# Designing a minibinder against cysteine-rich DPF motif domain-containing protein 1

The target is cysteine-rich DPF motif domain-containing protein 1 from Acanthomorphata, possibly a single domain of it.

Target sequence: MERATSEPCQKTFTCQLCDLSSPFTYYGQKPPNTRAIVLLEECFVTQDPFSPDREKFLVLGSTCSLCNRCVCVGSDCSIFYTKRFCMQCVNKHLQQFPPQIQSELSKKKQNCKSATS

Starting binder: GRLKFIFESYFHIVIQELIRKDVPLAFEFQNKYQRVMNGASNDDDFKITEEDYDELMDSLDEVEDELGDDLDDDLEELIDGFKEILEKLAEKN

Here is the predicted structure of the unmutated complex.
């Protein structure tokens, strides 16, 4: 049972494929500290740890447009091809992607399925 | 690891802006990115080849030319950050 406090201290993004877990500071299409950037999807956003003095942001992930799983932007967990697709949905629906990227997605599928221990 | 994720994050911001601004080269850039990421190990020390670095940098230069006046300060700063990350990923140690 959530007892939601008015405090914003428990905003945590968790990738449902790789279990990456990170606090996030914003969810939406217009990240803070930008004037002109508009994302094509609602994303979980956090401060860039490599550039704290520049106050840049990082996109952590978003939801898969097919299954609504929350997935990170890591290349093993999702792709963005006009919309975000988790790698499980990519594998199920590979034939629905354009031929040019099917070859590359097929290679990624092989790496994902490499059940090497 | 962490540098790879930051690279992936920057790419996804940049590509979404290019698609939103209807840049014709956006999908070519994405295909090159996907090829680079497919060839990379997902081990701790993700690195890219000098050839991959040159190809991505050239593609970004073409994208910036296509953007012209649509290249706002926020997007320019993001592309600069992406290029910084590319340089780190292409370093040999």
């Amino acid at each position: 049972m959530e007892r939601a406090t008015s405090e914003p201290c428990q905003k945590t993004f968790t990738c449902q494929l790789c279990d990456l877990s990170s606090p996030f500071t914003y969810y939406g299409q217009k990240p803070p500290n930008t004037r002109a950037i508009v994302l094509l999807e609602e994303c979980f956003v956090t401060q860039d740890p490599f550039s704290p003095d520049r106050e840049k942001f990082l996109v952590l992930g978003s939801t898969c447009s097919l299954c609504n799983r929350c997935v990170c932007v890591g290349s093993d967990c999702s792709i963005f091809y006009t919309k975000r697709f988790c790698m499980q949905c990519v594998n199920k629906h590979l034939q629905q992607f354009p031929p040019q990227i099917q070859s590359e997605l097929s290679k990624k599928k092989q790496n994902c399925k490499s059940a090497t221990s | 690891g962490r540098l790879k994720f930051i690279f992936e994050s920057y790419f996804h911001i940049v590509i979404q802006e290019l698609i939103r601004k209807d840049v014709p080269l956006a999908f070519e850039f994405q295909n090159k990115y996907q090829r680079v990421m497919n060839g990379a190990s997902n081990d701790d020390d993700f690195k890219i080849t000098e050839e991959d670095y040159d190809e991505l940098m050239d593609s970004l230069d073409e994208v910036e030319d296509e953007l012209g006046d649509d290249l706002d300060d926020d997007l320019e700063e993001l592309i600069d950050g992406f290029k910084e990350i590319l340089e780190k990923l292409a370093e040999k140690n």

All structures are computer models, and all effects on binding are predicted from them rather than measured.

## 1. Y10Q/H12L/Q16L/L78F

In the binder's first helix, Y10 hydrogen-bonds to target D48, H12 lies against target V73 and F80, and Q16 hydrogen-bonds to target L40 and E41. L78, in helix 4, touches target I37.

These substitutions are predicted to reduce binding, so the starting design remains the reference, the design to beat. Q10 and L16 lose the hydrogen bonds, while L12 shifts to target V59 and F80. The polar losses may outweigh F78's wider reach.

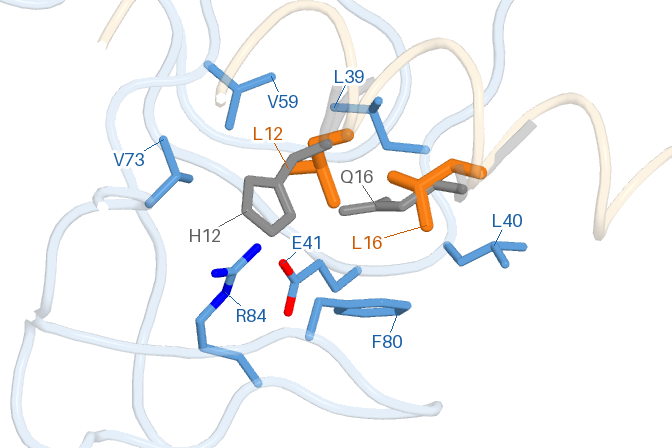
Q16L and H12L near target L40, E41, V73 and F80, with old side chains gray, new ones orange and target residues blue. Dashes in these pictures mark polar contacts in a single prediction; the text goes by what most predictions agree on, which may be fewer bonds.

## 2. F5G/L75R/L78A/E84G

Binder F5 sits against target L20, L60, C72 and V73. In helix 4, L75 has no steady partner, L78 touches target I37, and E84 pairs with target R54.

The candidate is a worse predicted binder than the reference. G5, A78 and G84 hold no contacts, and R75 only grazes the target. Vacating F5's hydrophobic patch is a likely cost, and glycine also tends to destabilize helices.

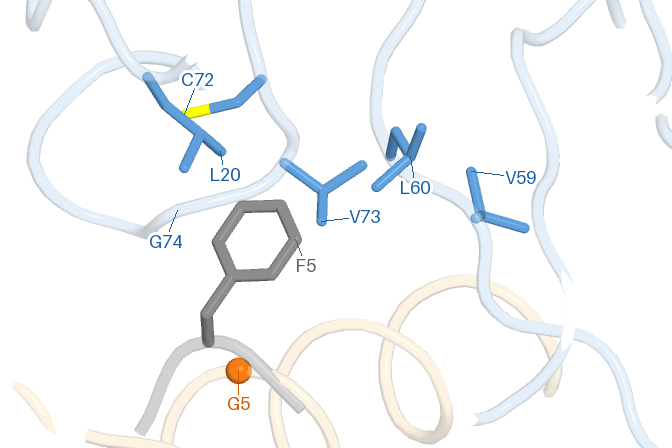
F5G beside target L20, L60, C72 and V73.

## 3. S9T/R20K/E51K

Binder S9 hydrogen-bonds to the backbone of target V59, and R20 to that of target A36 and V38. E51, in helix 3, has no steady contact.

The candidate is expected to be less able to bind. T9 keeps its hydrogen bond, while K20 loses the one to target A36. Branched threonine may fit poorly against the target strand, but the cause is not isolated.

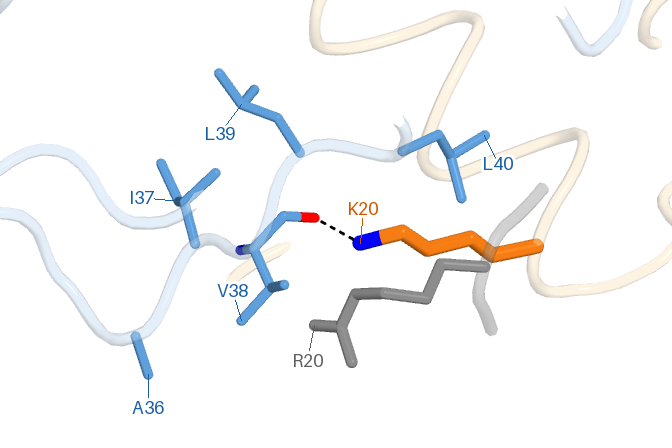
R20K beside target A36, V38 and L40.

## 4. R2L/N42Q

Binder R2 only brushes target F50, as loop residue N42 does target D76.

The pair leaves predicted binding essentially unaltered and is not kept. L2 settles against target F50 and Q42 loses touch, apparently minor changes at the rim.

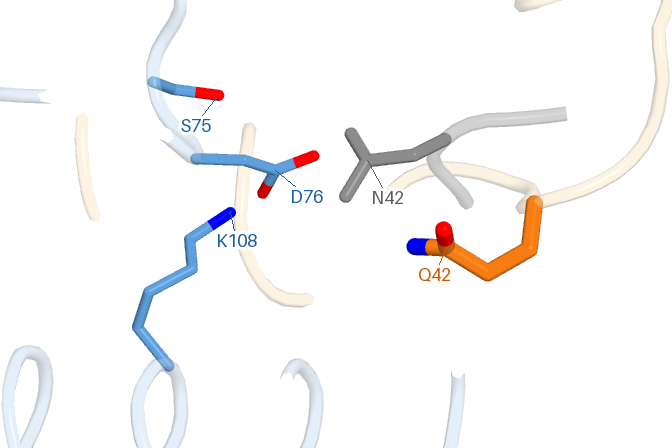
N42Q near target S75, D76 and K108.

## 5. S9F/R20W

Binder S9 lies close against target L58 and V59, and R20 against target V38 and L40.

The candidate is a far worse predicted binder than the reference. No reliable pose emerges. A plausible reading is that phenylalanine cannot fit where serine meets the target backbone, though tryptophan may contribute.

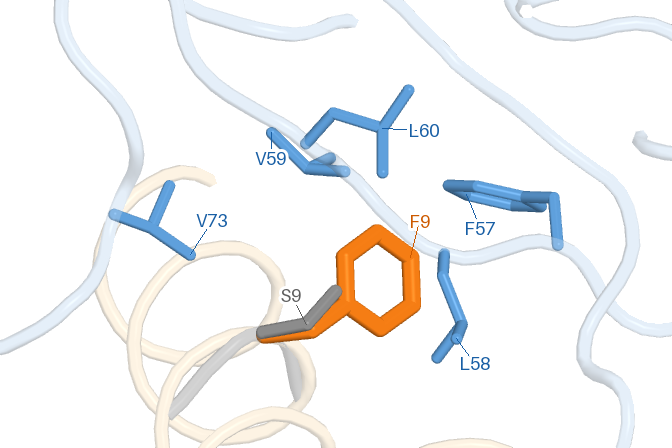
S9F laid onto the earlier design's pose, near target L58, V59 and L60.

## 6. R20K/E91D

R20, with its hydrogen bonds to the target backbone, changes here alongside binder E91, which has no steady partner.

The candidate is expected to bind about as well and is set aside. K20 still reaches target V38 and L40. This tolerance points toward S9T or E51K as the liability in candidate 3.

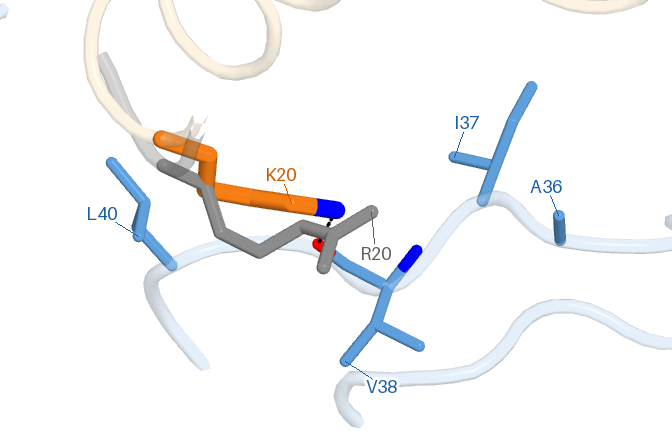
R20K with target A36, V38 and L40.

## 7. I15L/I19Y/R20E

Binder I15 grazes target F80, while I19 and R20 rest on target L40.

These substitutions do not appreciably alter predicted binding. L15 still grazes target F80, and Y19 moves onto it. E20 retains only the contact with target L40, suggesting that neither positive charge nor hydrogen bonding is essential here.

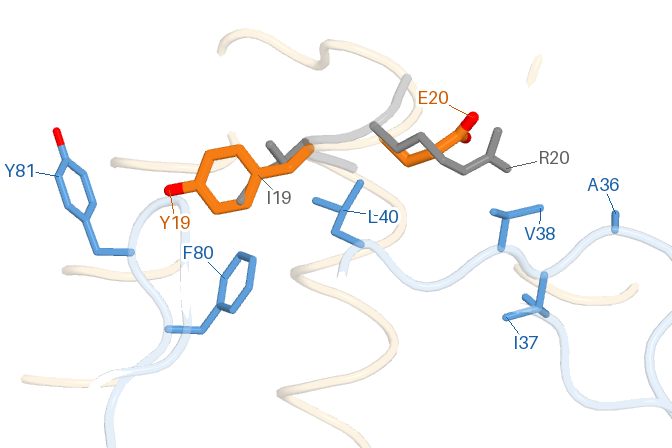
R20E and I19Y near target V38, L40 and F80.

## 8. E17D/F27L/Q30Y

Binder E17 contacts target I37 and V38. In helix 2, F27 lies against target Y81 and T82, and Q30 hydrogen-bonds to the backbone of target F80.

In the model, the candidate is about as good as the reference, which stays. D17 and Y30 give up hydrogen bonds, but L27 gains one through its backbone to target Y81, perhaps compensating.

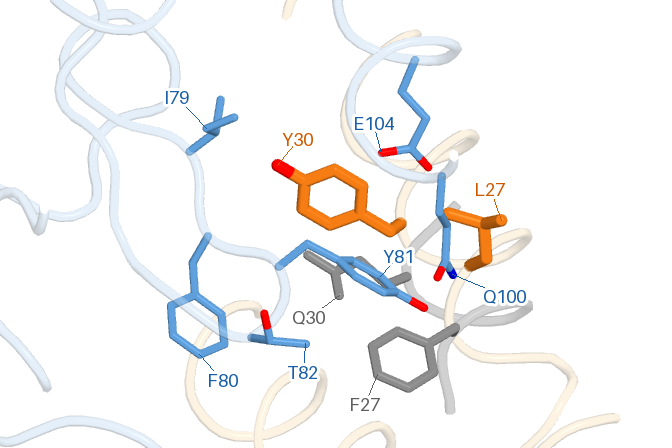
Q30Y and F27L near target F80, Y81 and Q100.

## 9. R20L/E84L

Binder R20 bonds to the backbone of a target loop, and E84 forms a salt bridge with target R54.

The candidate is expected to be about equally able to bind. L20 keeps only the contact with target L40, and L84 has none. The salt bridge thus looks dispensable, and unlikely by itself to explain candidate 2.

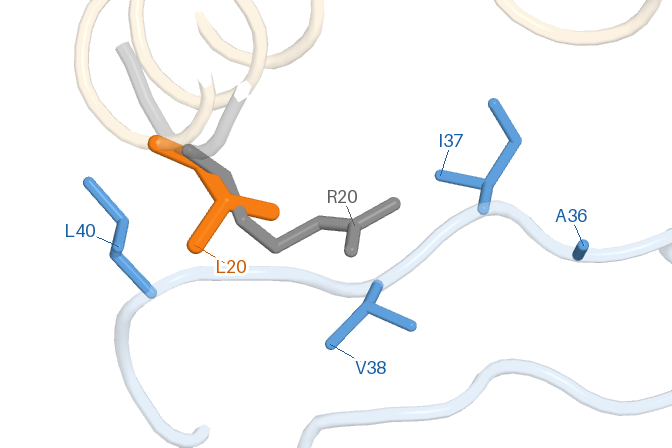
R20L beside target V38 and L40.

## 10. I6V/E17D/D72N

Binder I6 touches target F50 and L58, E17 hydrogen-bonds to target V38, and loop residue D72 skims target A36.

Predicted binding hardly changes. V6 keeps only target L58, D17 keeps only target I37, and N72 rests on target A36. New hydrogen bonds from binder H12 and N31 may offset the shortened side chains.

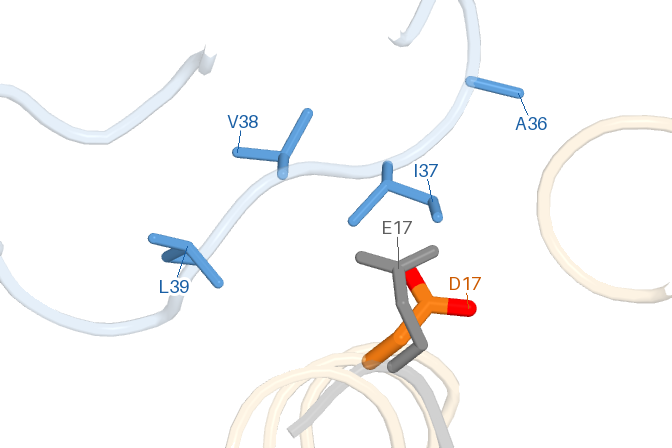
E17D beside target I37 and V38.

## 11. R2I/E17Q/F27A

Binder R2 brushes target F50, E17 meets target I37 and V38, and F27 covers target Y81 and T82.

The candidate is on a par with the reference in predicted binding and is not adopted. Q17 preserves glutamate's contacts, I2 has none, and A27 scarcely reaches target Y81. The ring at position 27 appears optional.

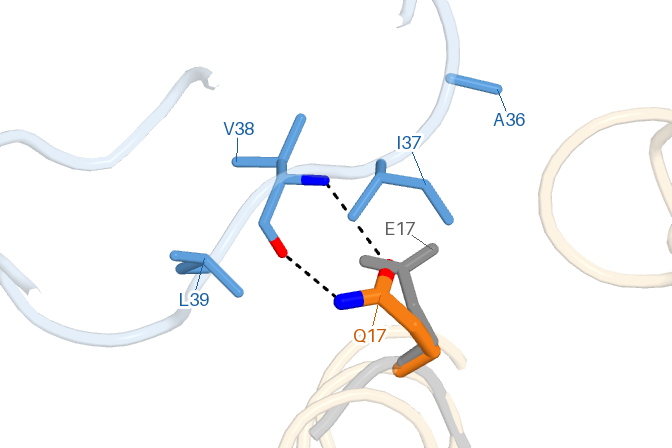
E17Q beside target I37 and V38.

## 12. R20V/M37Q/L78I

Binder R20 meets target A36, V38 and L40, M37 in helix 2 touches target S75, and L78 touches target I37.

The candidate is expected to bind much as before, leaving the starting design as the reference. V20 keeps target L40, Q37 hydrogen-bonds to target S75, and I78 adds target F57. Any gains may be offset as binder E77 approaches the like-charged target E55.

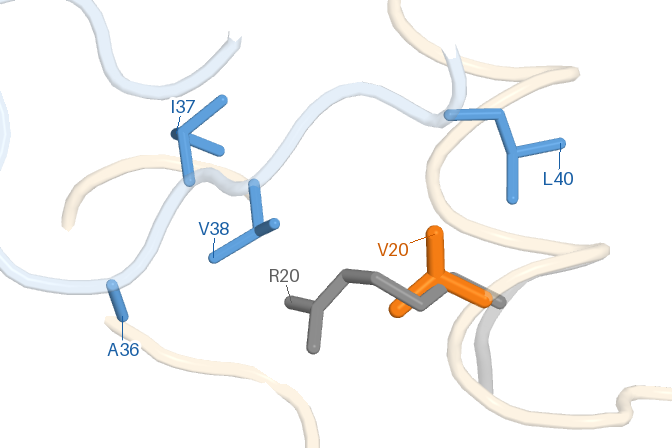
R20V beside target V38 and L40.

## 13. Y10W/R20K

Binder Y10 touches target D48 and L58, and R20 bonds to the backbone of target A36 and V38.

The pair boosts predicted binding, and this candidate becomes the reference. W10 lies against target R54 and hydrogen-bonds to its backbone, while binder R2 gains a salt bridge with target E55. K20 behaves as in candidate 6, where it brought no benefit, so the indole, offering both a broad face and a hydrogen-bond donor, probably accounts for the gain.

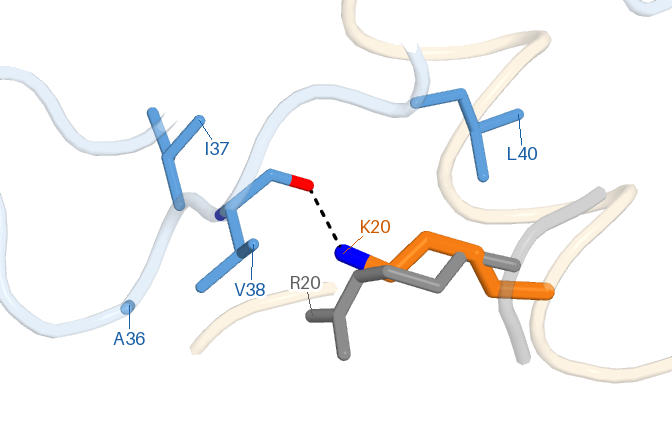
R20K near target A36, V38 and L40.

## 14. R2D/F27Q/N31E

Binder R2 now pairs with target E55, F27 touches target Y81, and N31 in helix 2 hydrogen-bonds to target Y81 and Q100.

The candidate is a worse predicted binder than the reference. Q27 hydrogen-bonds to target Y81, but E31 loses asparagine's bonds, D2 has no partner, and binder W10 leaves target R54. The added acids may be unwelcome near target E55 and E104.

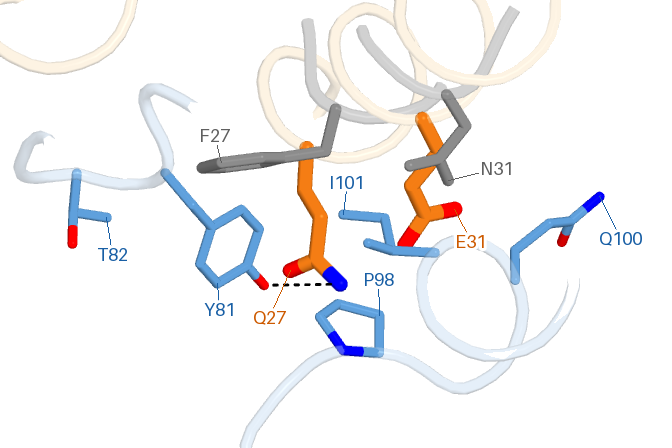
N31E and F27Q near target Y81, Q100 and I101.

## 15. R2Y/F27L

The same binder residues change again: R2, paired with target E55, and F27, against target Y81.

The candidate is expected to be about as able to bind, and is not kept. Y2 loses the salt bridge and W10 again leaves target R54, so those losses alone seem not to explain candidate 14. L27 spreads across target Y81, P98, Q100 and I101, possibly compensating.

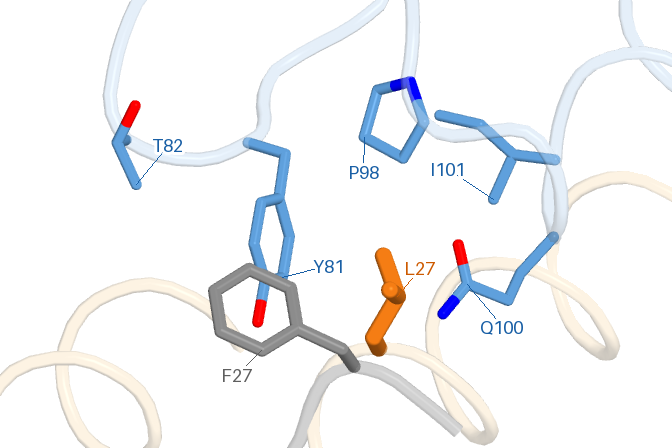
F27L near target Y81, P98, Q100 and I101.

## 16. Y33P/Q34A/M37I

In binder helix 2, Y33 grazes target S75, Q34 touches target I101 and E104, and M37 rests on target S75.

These substitutions sharply reduce predicted binding. The model yields no dependable pose. Proline lacks the backbone NH that a helix needs, making it the leading suspect, although the other changes may add to the damage.

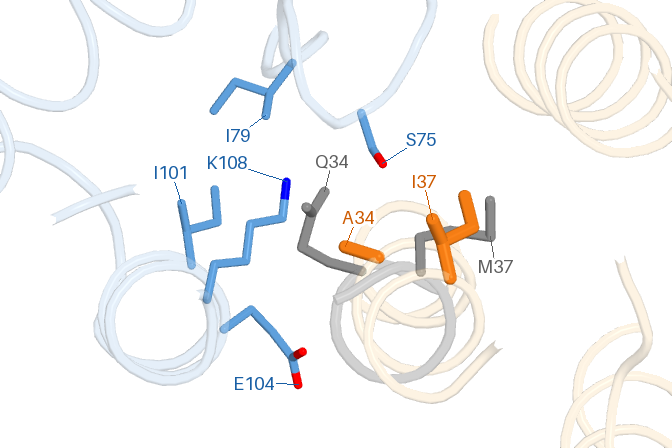
Q34A and M37I near target S75, I101 and E104.

## 17. E8Q/S9E/N38D

Binder E8 hydrogen-bonds to target S75, S9 to the backbone of target V59, and N38 in helix 2 to target E104.

The candidate is a far worse predicted binder than the reference. Its placement is too uncertain to assign contacts. Every candidate enlarging S9 has fared worse, suggesting limited room, and D38 could also repel target E104.

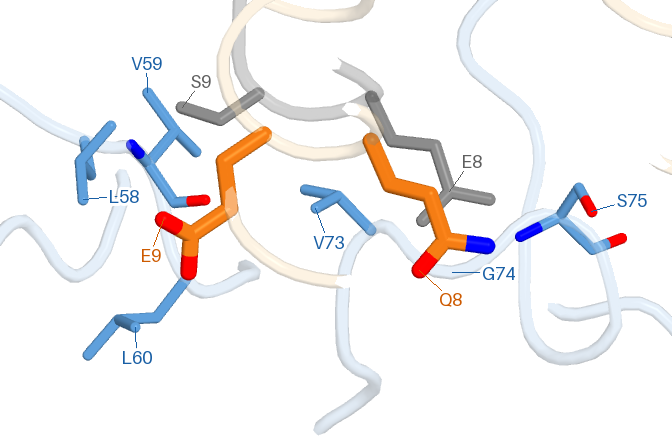
S9E and E8Q near target L58, V59 and S75.

## 18. H12D/I13M/E17Q/N31M

Binder H12 now touches target V59 and F80 and hydrogen-bonds to target R84. I13 lies on target F57 and V59, E17 only skims target I37 and V38, and N31 bonds to target Y81 and Q100.

The candidate is expected to be better able to bind and becomes the reference. D12 forms a salt bridge with target R84, M13 keeps isoleucine's partners, Q17 restores the hydrogen bond to target V38, and M31 lies against target Q100 and I101. Charge pairing and nonpolar contact may both help, but no substitution is isolated.

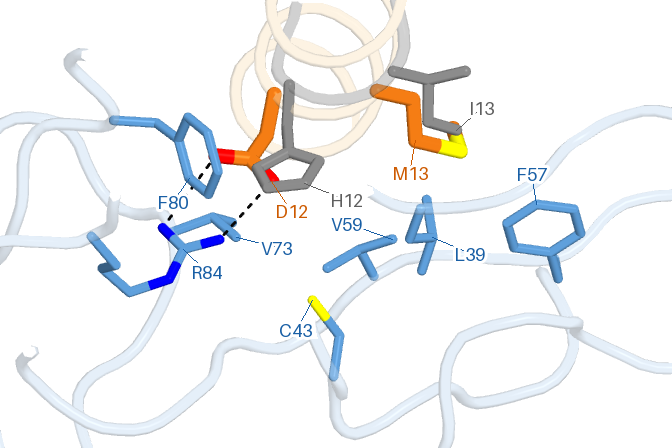
H12D and I13M near target F57, V59 and R84.

## 19. Q34M/D74E/L89I

Binder Q34 touches target E104. In helix 4, D74 touches target A36, and L89 has no steady contact.

These substitutions boost predicted binding and are kept. M34 rests on target I101, E74 hydrogen-bonds to the backbone of target R35, A36 and I37, and I89 remains uninvolved. Glutamate's extra reach plausibly suits this loop, as methionine suits the nonpolar isoleucine, though their shares cannot be separated.

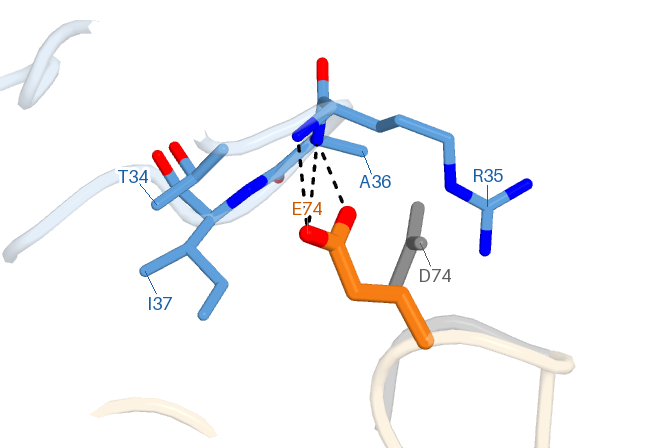
D74E beside target R35, A36 and I37.

## What the target wants from a binder

Candidate 19 is the best design overall, with far better predicted binding than the start and a confidently modelled interface. It carries Y10W/H12D/I13M/E17Q/R20K/N31M/Q34M/D74E/L89I.

Final binder: GRLKFIFESWFDMVIQQLIKKDVPLAFEFQMKYMRVMNGASNDDDFKITEEDYDELMDSLDEVEDELGDDLDDELEELIDGFKEILEKIAEKN

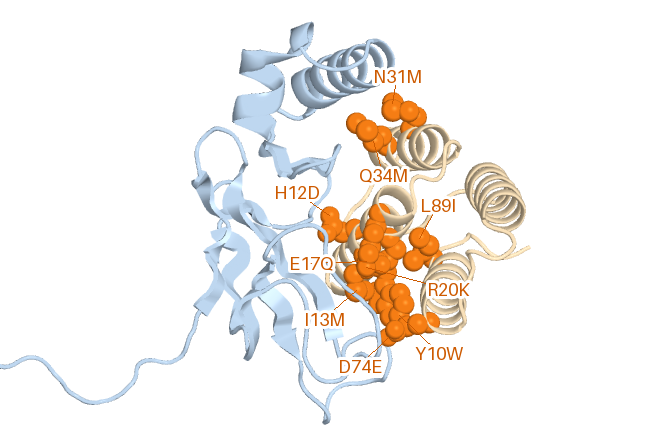
The final complex, with the target pale blue, the binder pale orange and side chains that differ from the start as orange spheres.

The predictions favor an interface centered on binder helix 1. It places a large hydrophobe at position 5 against target L20, L60, C72 and V73, a small serine at 9 by target V59, tryptophan at 10 against target R54, and a nonpolar chain at 13 on target F57 and V59. Around these, binder E8, Q16 and Q17 hydrogen-bond to the target backbone, and D12 pairs with target R84.

The favored design also sets methionines at 31 and 34 against target I101, and glutamate at 74 against the target's R35 to I37 loop. Binder positions 2, 20, 27 and 84 tolerate varied side chains.

The predictions argue against enlarging binder S9, stripping F5, removing Q16's polar group, putting proline in helix 2, or adding acids near target E55 and E104. Each caution is an inference from substitutions made in combination.